Student: The target is the copper chaperone CopZ from Bacteroidota: MKTIIEIQNLKCGGCEKTITDNLSKIAGVSDVVVDHETSTVNLEYVSEDSLRKVIEKLSKLGYPVTGEKNDIGKKATSYVSCMIGKITS

The starting design is a 76-residue minibinder: DDEDEKALKEIQKAQERLTKAIERGDIDELRKAGEELVEVIEKNADALGEEDADDILEFLEENFDDMVDAAKKRLR

Co-folded model of the target and the binder:
């Protein structure tokens, strides 16, 4: 199954590395591609449980799905996620 | 609001110190800057929300060795 998820706080190239690395670790998730221009994540998943875990992980990394709560804590998390992605590239 | 903006600015400043330490390959400064970033997150935990502050700290802990490795590559 394939999906395209629009997310918030996607500002820099380091964010793509963090998202790709962390989502690819989720069982039943593959072919993770981040599109910075559209602020979307494309992926393949095997079950709705896998997709739920993707959405939860995106929020924990500071990239909540468009329409979800995006307060200061989520923005701060995205700053750290972006920094780590740049550093570990 | 002003309290939220101050918290984000402090985090960004501590991150800049950390990033500069890595770019210079300065391991001692990296450890000090990492401690400063942790302190900034803890100080602002109420503004950030405890769950998000905990997630940030966990993420920093999980990736600290990779940060040290990045700094060591600059010494070469």
């Amino acid at each position: 199954m394939k999906t395209i998820i629009e997310i918030q706080n996607l500002k820099c190239g380091g964010c793509e590395k963090t998202i790709t690395d962390n989502l690819s670790k989720i069982a039943g998730v593959s072919d993770v591609v981040v599109d910075h221009e559209t602020s979307t994540v494309n992926l393949e998943y095997v079950s709705e449980d896998s997709l739920r875990k993707v959405i939860e992980k995106l929020s924990k990394l500071g990239y909540p799905v468009t329409g979800e709560k995006n307060d200061i804590g989520k923005k701060a998390t995205s700053y750290v996620s972006c920094m780590i992605g740049k550093i570990t590239s | 609001d002003d309290e939220d903006e101050k918290a984000l600015k402090e985090i960004q400043k501590a991150q800049e110190r950390l990033t500069k330490a890595i770019e210079r390959g300065d391991i001692d400064e990296l450890r000090k800057a990492g401690e400063e970033l942790v302190e900034v997150i803890e100080k602002n935990a109420d503004a950030l929300g405890e769950e998000d502050a905990d997630d940030i700290l966990e993420f920093l802990e999980e990736n600290f060795d990779d940060m040290v490795d990045a700094a060591k590559k600059r010494l070469r």

How does it sit on the target?

Tutor: The structures and binding changes here are all computed, not measured. The binder's first and third helices lie against a largely hydrophobic helical stretch of CopZ, including I72, A76, Y79, V80, M83, I84 and I87. Its second helix contributes L48, while binder D52 and D55 form salt bridges with target K74 and K60, respectively.

Student: What does F59L, in the third helix, do?

Tutor: It is predicted to be very helpful and becomes the running best. Binder F59 rests against target T18, L61, S81 and I84, whereas leucine only grazes K60, L61, T77, V80, S81 and I84. Lighter contact doesn't itself explain the gain, but the smaller side chain may let the helix settle more comfortably.

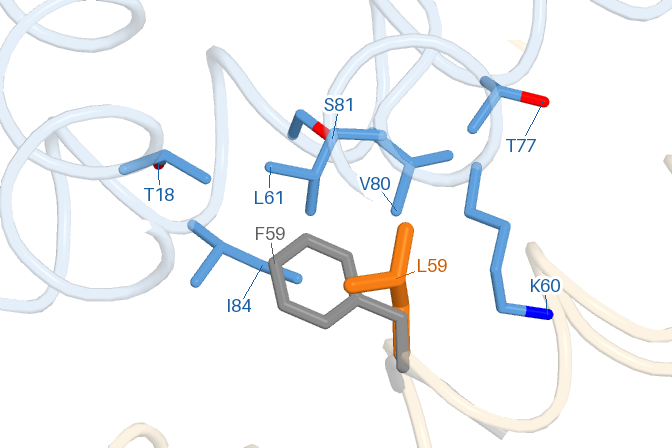
F59L near target T18, L61, S81 and I84, with the old side chain gray, the new one orange and target residues blue. Dashes in these pictures mark polar contacts in a single prediction; the discussion ignores those that don't recur across predictions.

Student: And L48F/L59F, in the second and third helices?

Tutor: The predicted effect is strongly negative. Binder F48 adds target A76 to its neighbors I72 and G73, and F59 recovers its earlier contacts. Undoing F59L probably accounts for much of the loss, though L48F isn't tested alone.

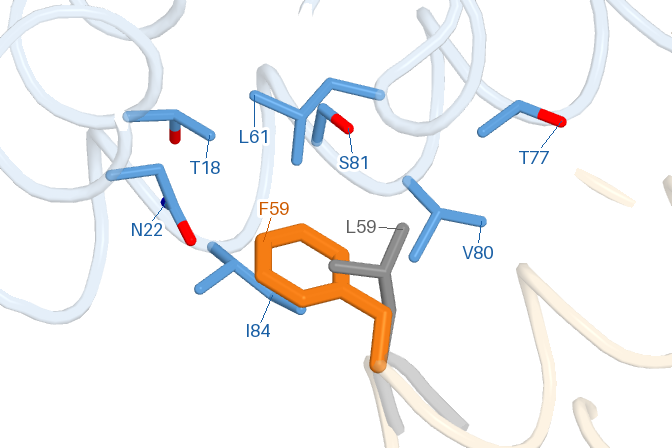
L59F beside target T18, L61, S81 and I84.

Student: How about D4E/L8M, early in the first helix?

Tutor: This variant is predicted to be harmless but no better, so it isn't kept. Both mutations preserve the side chain's character: binder E4 still meets target I72, and M8 covers I72, A76 and Y79 as leucine does.

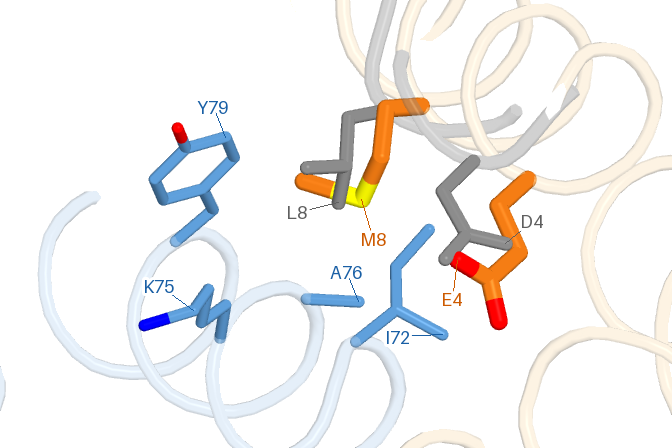
D4E/L8M with target I72, K75, A76 and Y79.

Student: What happens with I11P/L37I?

Tutor: The calculation strongly disfavors it. Binder positions 11 and 37 lose their light touches on target A76 and M83, and other binder residues lose contacts with I72, V80 and I84. Proline lacks the backbone hydrogen that a helix needs for hydrogen bonding, so a disturbed first helix is a plausible cause, although L37I in the second may contribute.

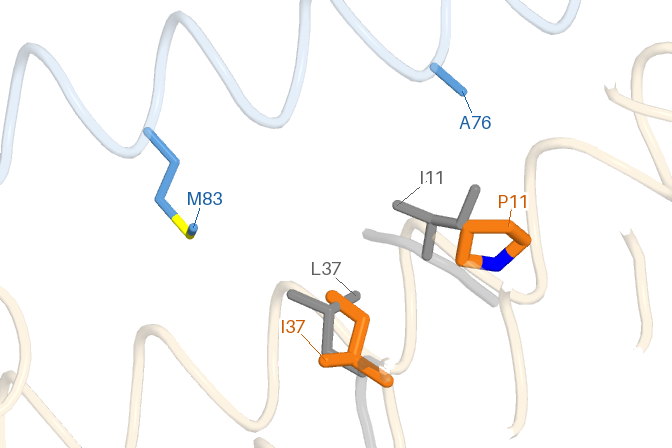
I11P/L37I with target A76 and M83.

Student: And E23M, late in the first helix?

Tutor: It is computed to be neutral, and the running best stays. Neither side chain keeps hold of the target, so the added hydrophobic surface has no obvious partner.

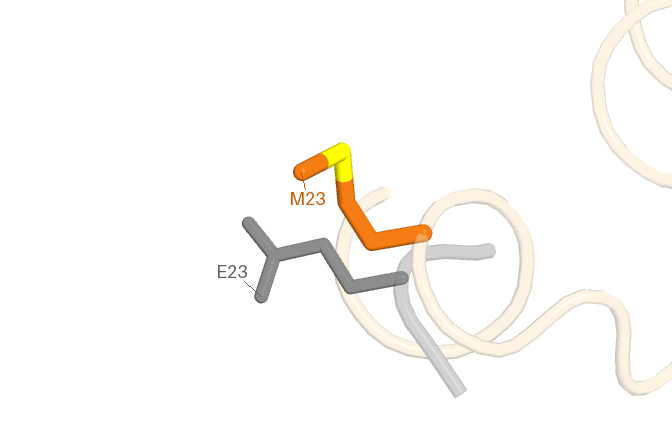
E23M, with no target residue close enough to draw.

Student: What about L37F, in the second helix?

Tutor: The prediction is essentially unchanged, so leucine stays. Binder L37 skims target M83, while the larger ring reaches V80. However, binder Q15 and I56 lose contact with V80, suggesting that packing is redistributed without improving.

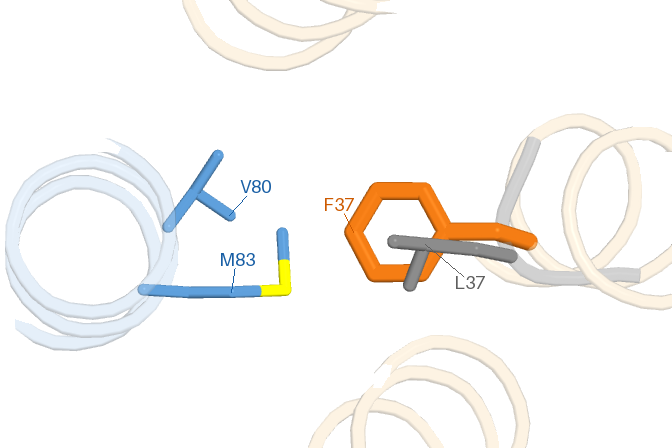
L37F near target V80 and M83.

Student: How does T19V/L59F/A70S fare?

Tutor: It is predicted to be harmful. Binder V19, in the first helix, engages target M83 and I87 where threonine only brushes M83. S70, in the third, turns a faint contact with I87 into a hydrogen bond to its backbone. The returning F59 may outweigh these additions, whose separate effects are unknown.

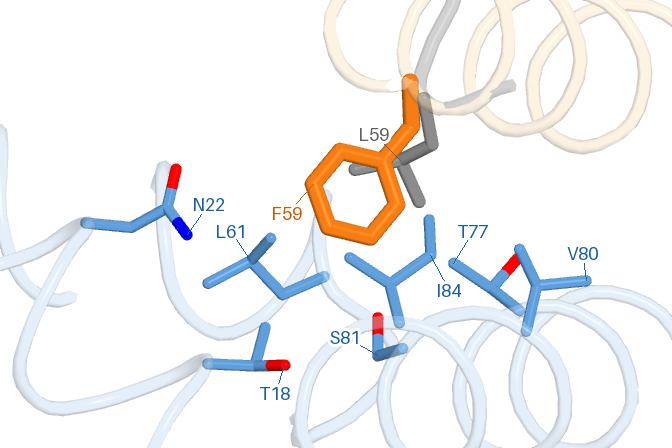
L59F among target T18, L61, S81 and I84.

Student: And D4R/I11V/I56V?

Tutor: That is computed to be unfavorable. In the binder's first helix, R4 still meets target I72 and V11 presses more firmly on A76. In the third, the shorter V56 keeps T77 and V80 but loses A76. Binder Q15 also loses its hydrogen bond to target Y79. Those losses may matter, but no single mutation can be blamed.

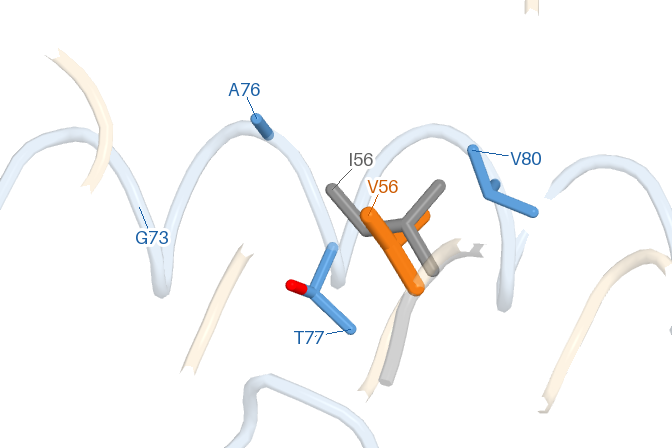
I56V with target G73, A76, T77 and V80.

Student: What does Q15I/I22V do in the first helix?

Tutor: The predicted effect is positive, and both mutations join F59L in the running best. Binder I15 gives up glutamine's hydrogen bond to the backbone of target Y79 but still lies against Y79, V80 and M83. A nonpolar side chain plausibly suits that greasy patch. V22 retains target I87, which binder A70 now contacts too. The credit belongs to the pair.

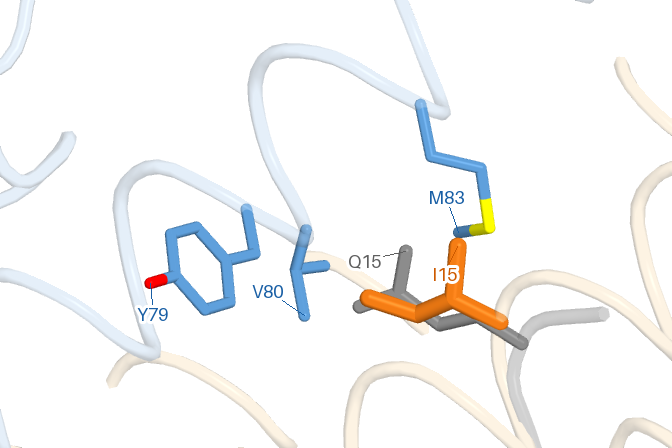
Q15I against target Y79, V80 and M83.

Student: How about L8M/L18H/D52S?

Tutor: The calculation favors it, making it the new running best. In the binder's first helix, M8 adds target K75 to I72, A76 and Y79, while H18 keeps leucine's contact with M83. In the third, S52 retains G73 but loses the salt bridge and backbone hydrogen bond to K74. Elsewhere, binder E58 pairs with target K60, and binder M67 reaches M83. Since D52 lies near target D71 in the starting design, removing its charge may ease repulsion, though no variant isolates this.

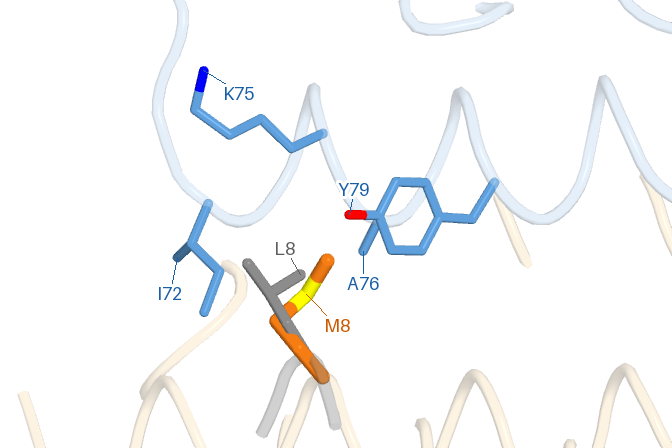
L8M beside target I72, K75, A76 and Y79.

Student: And M67I, in the third helix?

Tutor: It is predicted to be harmful. Binder M67 spans target M83 and I87, whereas isoleucine holds only I87. Binder L37 picks up M83, but methionine's long, flexible chain seems better suited to bridging the two.

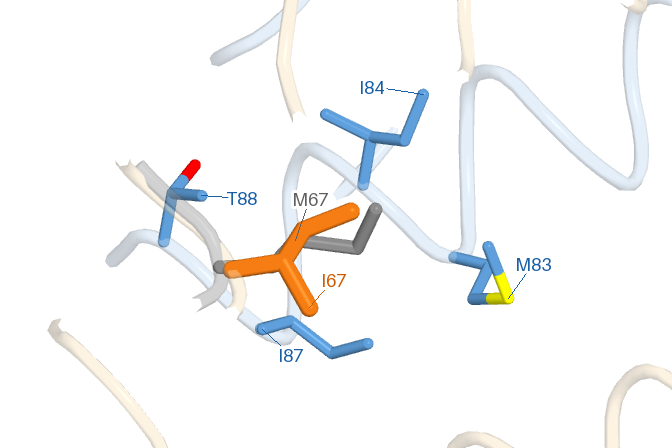
M67I with target M83, I84, I87 and T88.

Student: What about A47T, in the second helix?

Tutor: Its predicted effect is neutral, so it isn't carried forward. Alanine and threonine alike only graze target I72, which suggests a peripheral position with room for either.

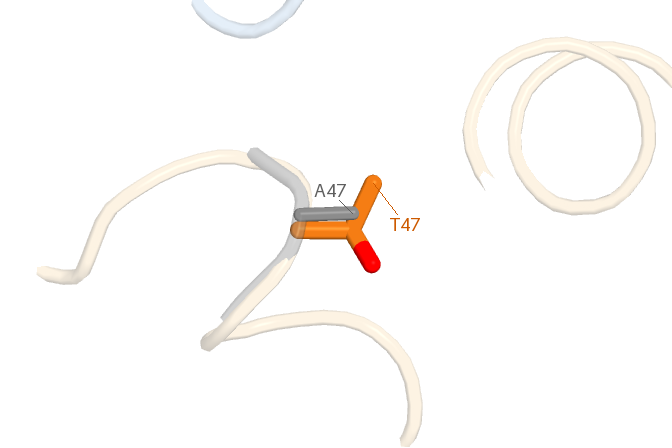
A47T, with no target residue near enough to be shown.

Student: What happens with E58K, in the third helix?

Tutor: It is predicted to be harmless, and the running best stands. Reversing the charge removes this residue's salt bridge with target K60, but binder E51 forms one instead, which may compensate.

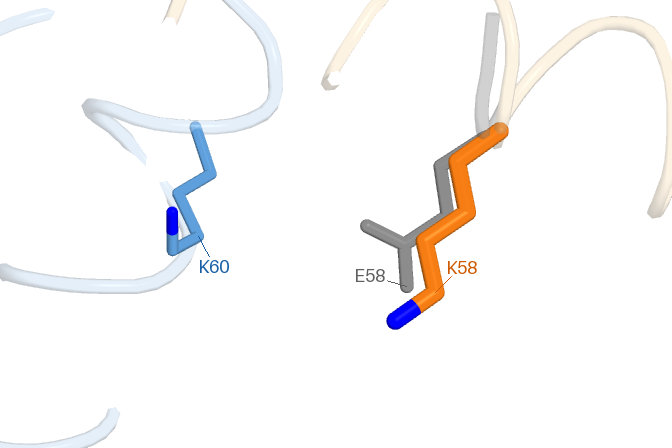
E58K near target K60.

Student: And D4G/M8W, in the first helix?

Tutor: This is computed to be highly unfavorable. Binder G4 keeps little of aspartate's contact with target I72, while W8 meets the same residues as methionine. Binder L48 also loses I72, and M67 loses M83. Glycine may loosen the helix, and the bulky tryptophan may displace neighboring contacts; either could contribute.

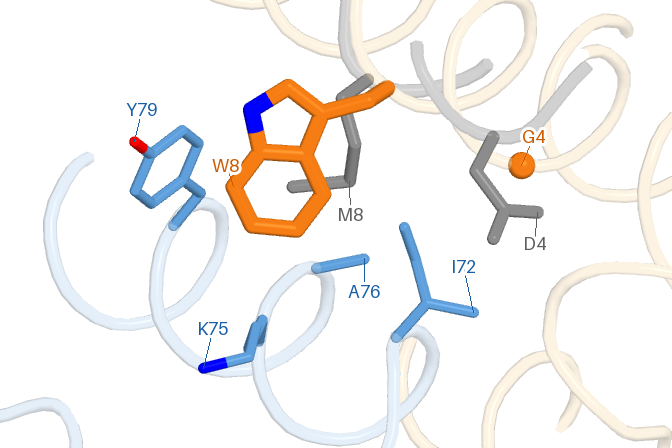
D4G/M8W with target I72, K75, A76 and Y79.

Student: How does V22A/L59R/M67F fare?

Tutor: It is strongly disfavored by the calculation, and the binder sits differently. Its shortened A22 loses target I87, R59 has no lasting contact, and F67 keeps M83 but lets go of I87. Placing a charge in leucine's mostly nonpolar surroundings could be costly, as could releasing I87, but the shift makes individual causes hard to separate.

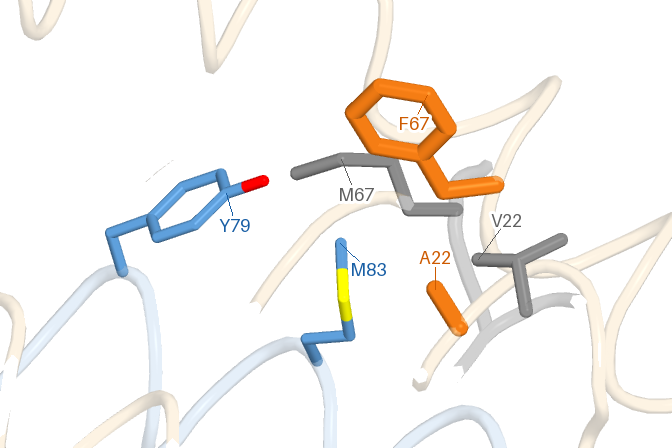
V22A and M67F near target Y79 and M83, with the old binder laid onto the new pose.

Student: What about I27V, in the second helix?

Tutor: It is computed to be neutral and isn't kept. Neither side chain has a stable contact with CopZ, consistent with a conservative change outside the interface.

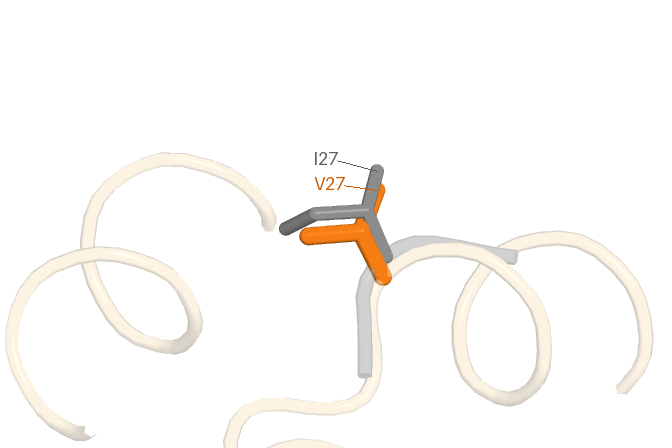
I27V, with no target residue close enough to appear.

Student: Which design comes out best overall?

Tutor: The one carrying L8M/Q15I/L18H/I22V/D52S/F59L. It has a confidently modelled interface and is predicted to bind far better than the start: DDEDEKAMKEIQKAIERHTKAVERGDIDELRKAGEELVEVIEKNADALGEESADDILELLEENFDDMVDAAKKRLR

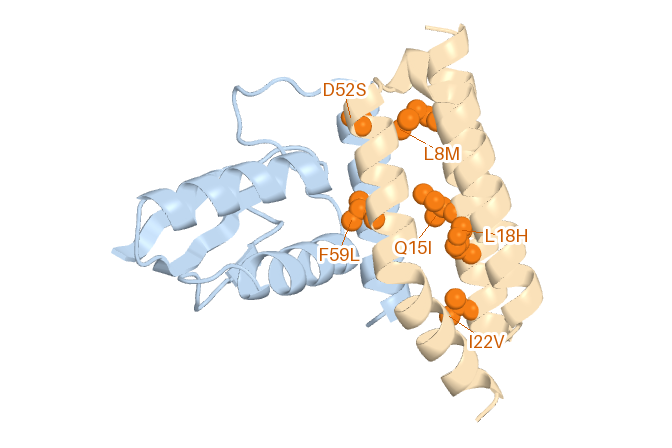
The whole final complex, with the target pale blue, the binder pale orange and side chains that differ from the start as orange spheres.

Student: So what does this target want from a binder?

Tutor: The predictions favor medium-sized nonpolar side chains along its hydrophobic helical face. Binder M8 and L48 cover the end around target I72. Binder I15, I56 and L60 surround V80, while V22, M67 and A70 meet I87, with the flexible M67 also reaching M83. The clearest single preference is leucine over phenylalanine at binder position 59, followed by methionine over isoleucine at 67. I15 and V22, like M8, H18 and S52, are favored as a group. Acidic binder residues pair with target K60, though E58 appears replaceable.

The predictions also argue against proline or glycine in the binder's first helix, tryptophan at 8, arginine at 59, and trimming 22 to alanine or 56 to valine, though these warnings all come from combined mutations. They favor a comfortable fit on intact helices over simply adding contacts.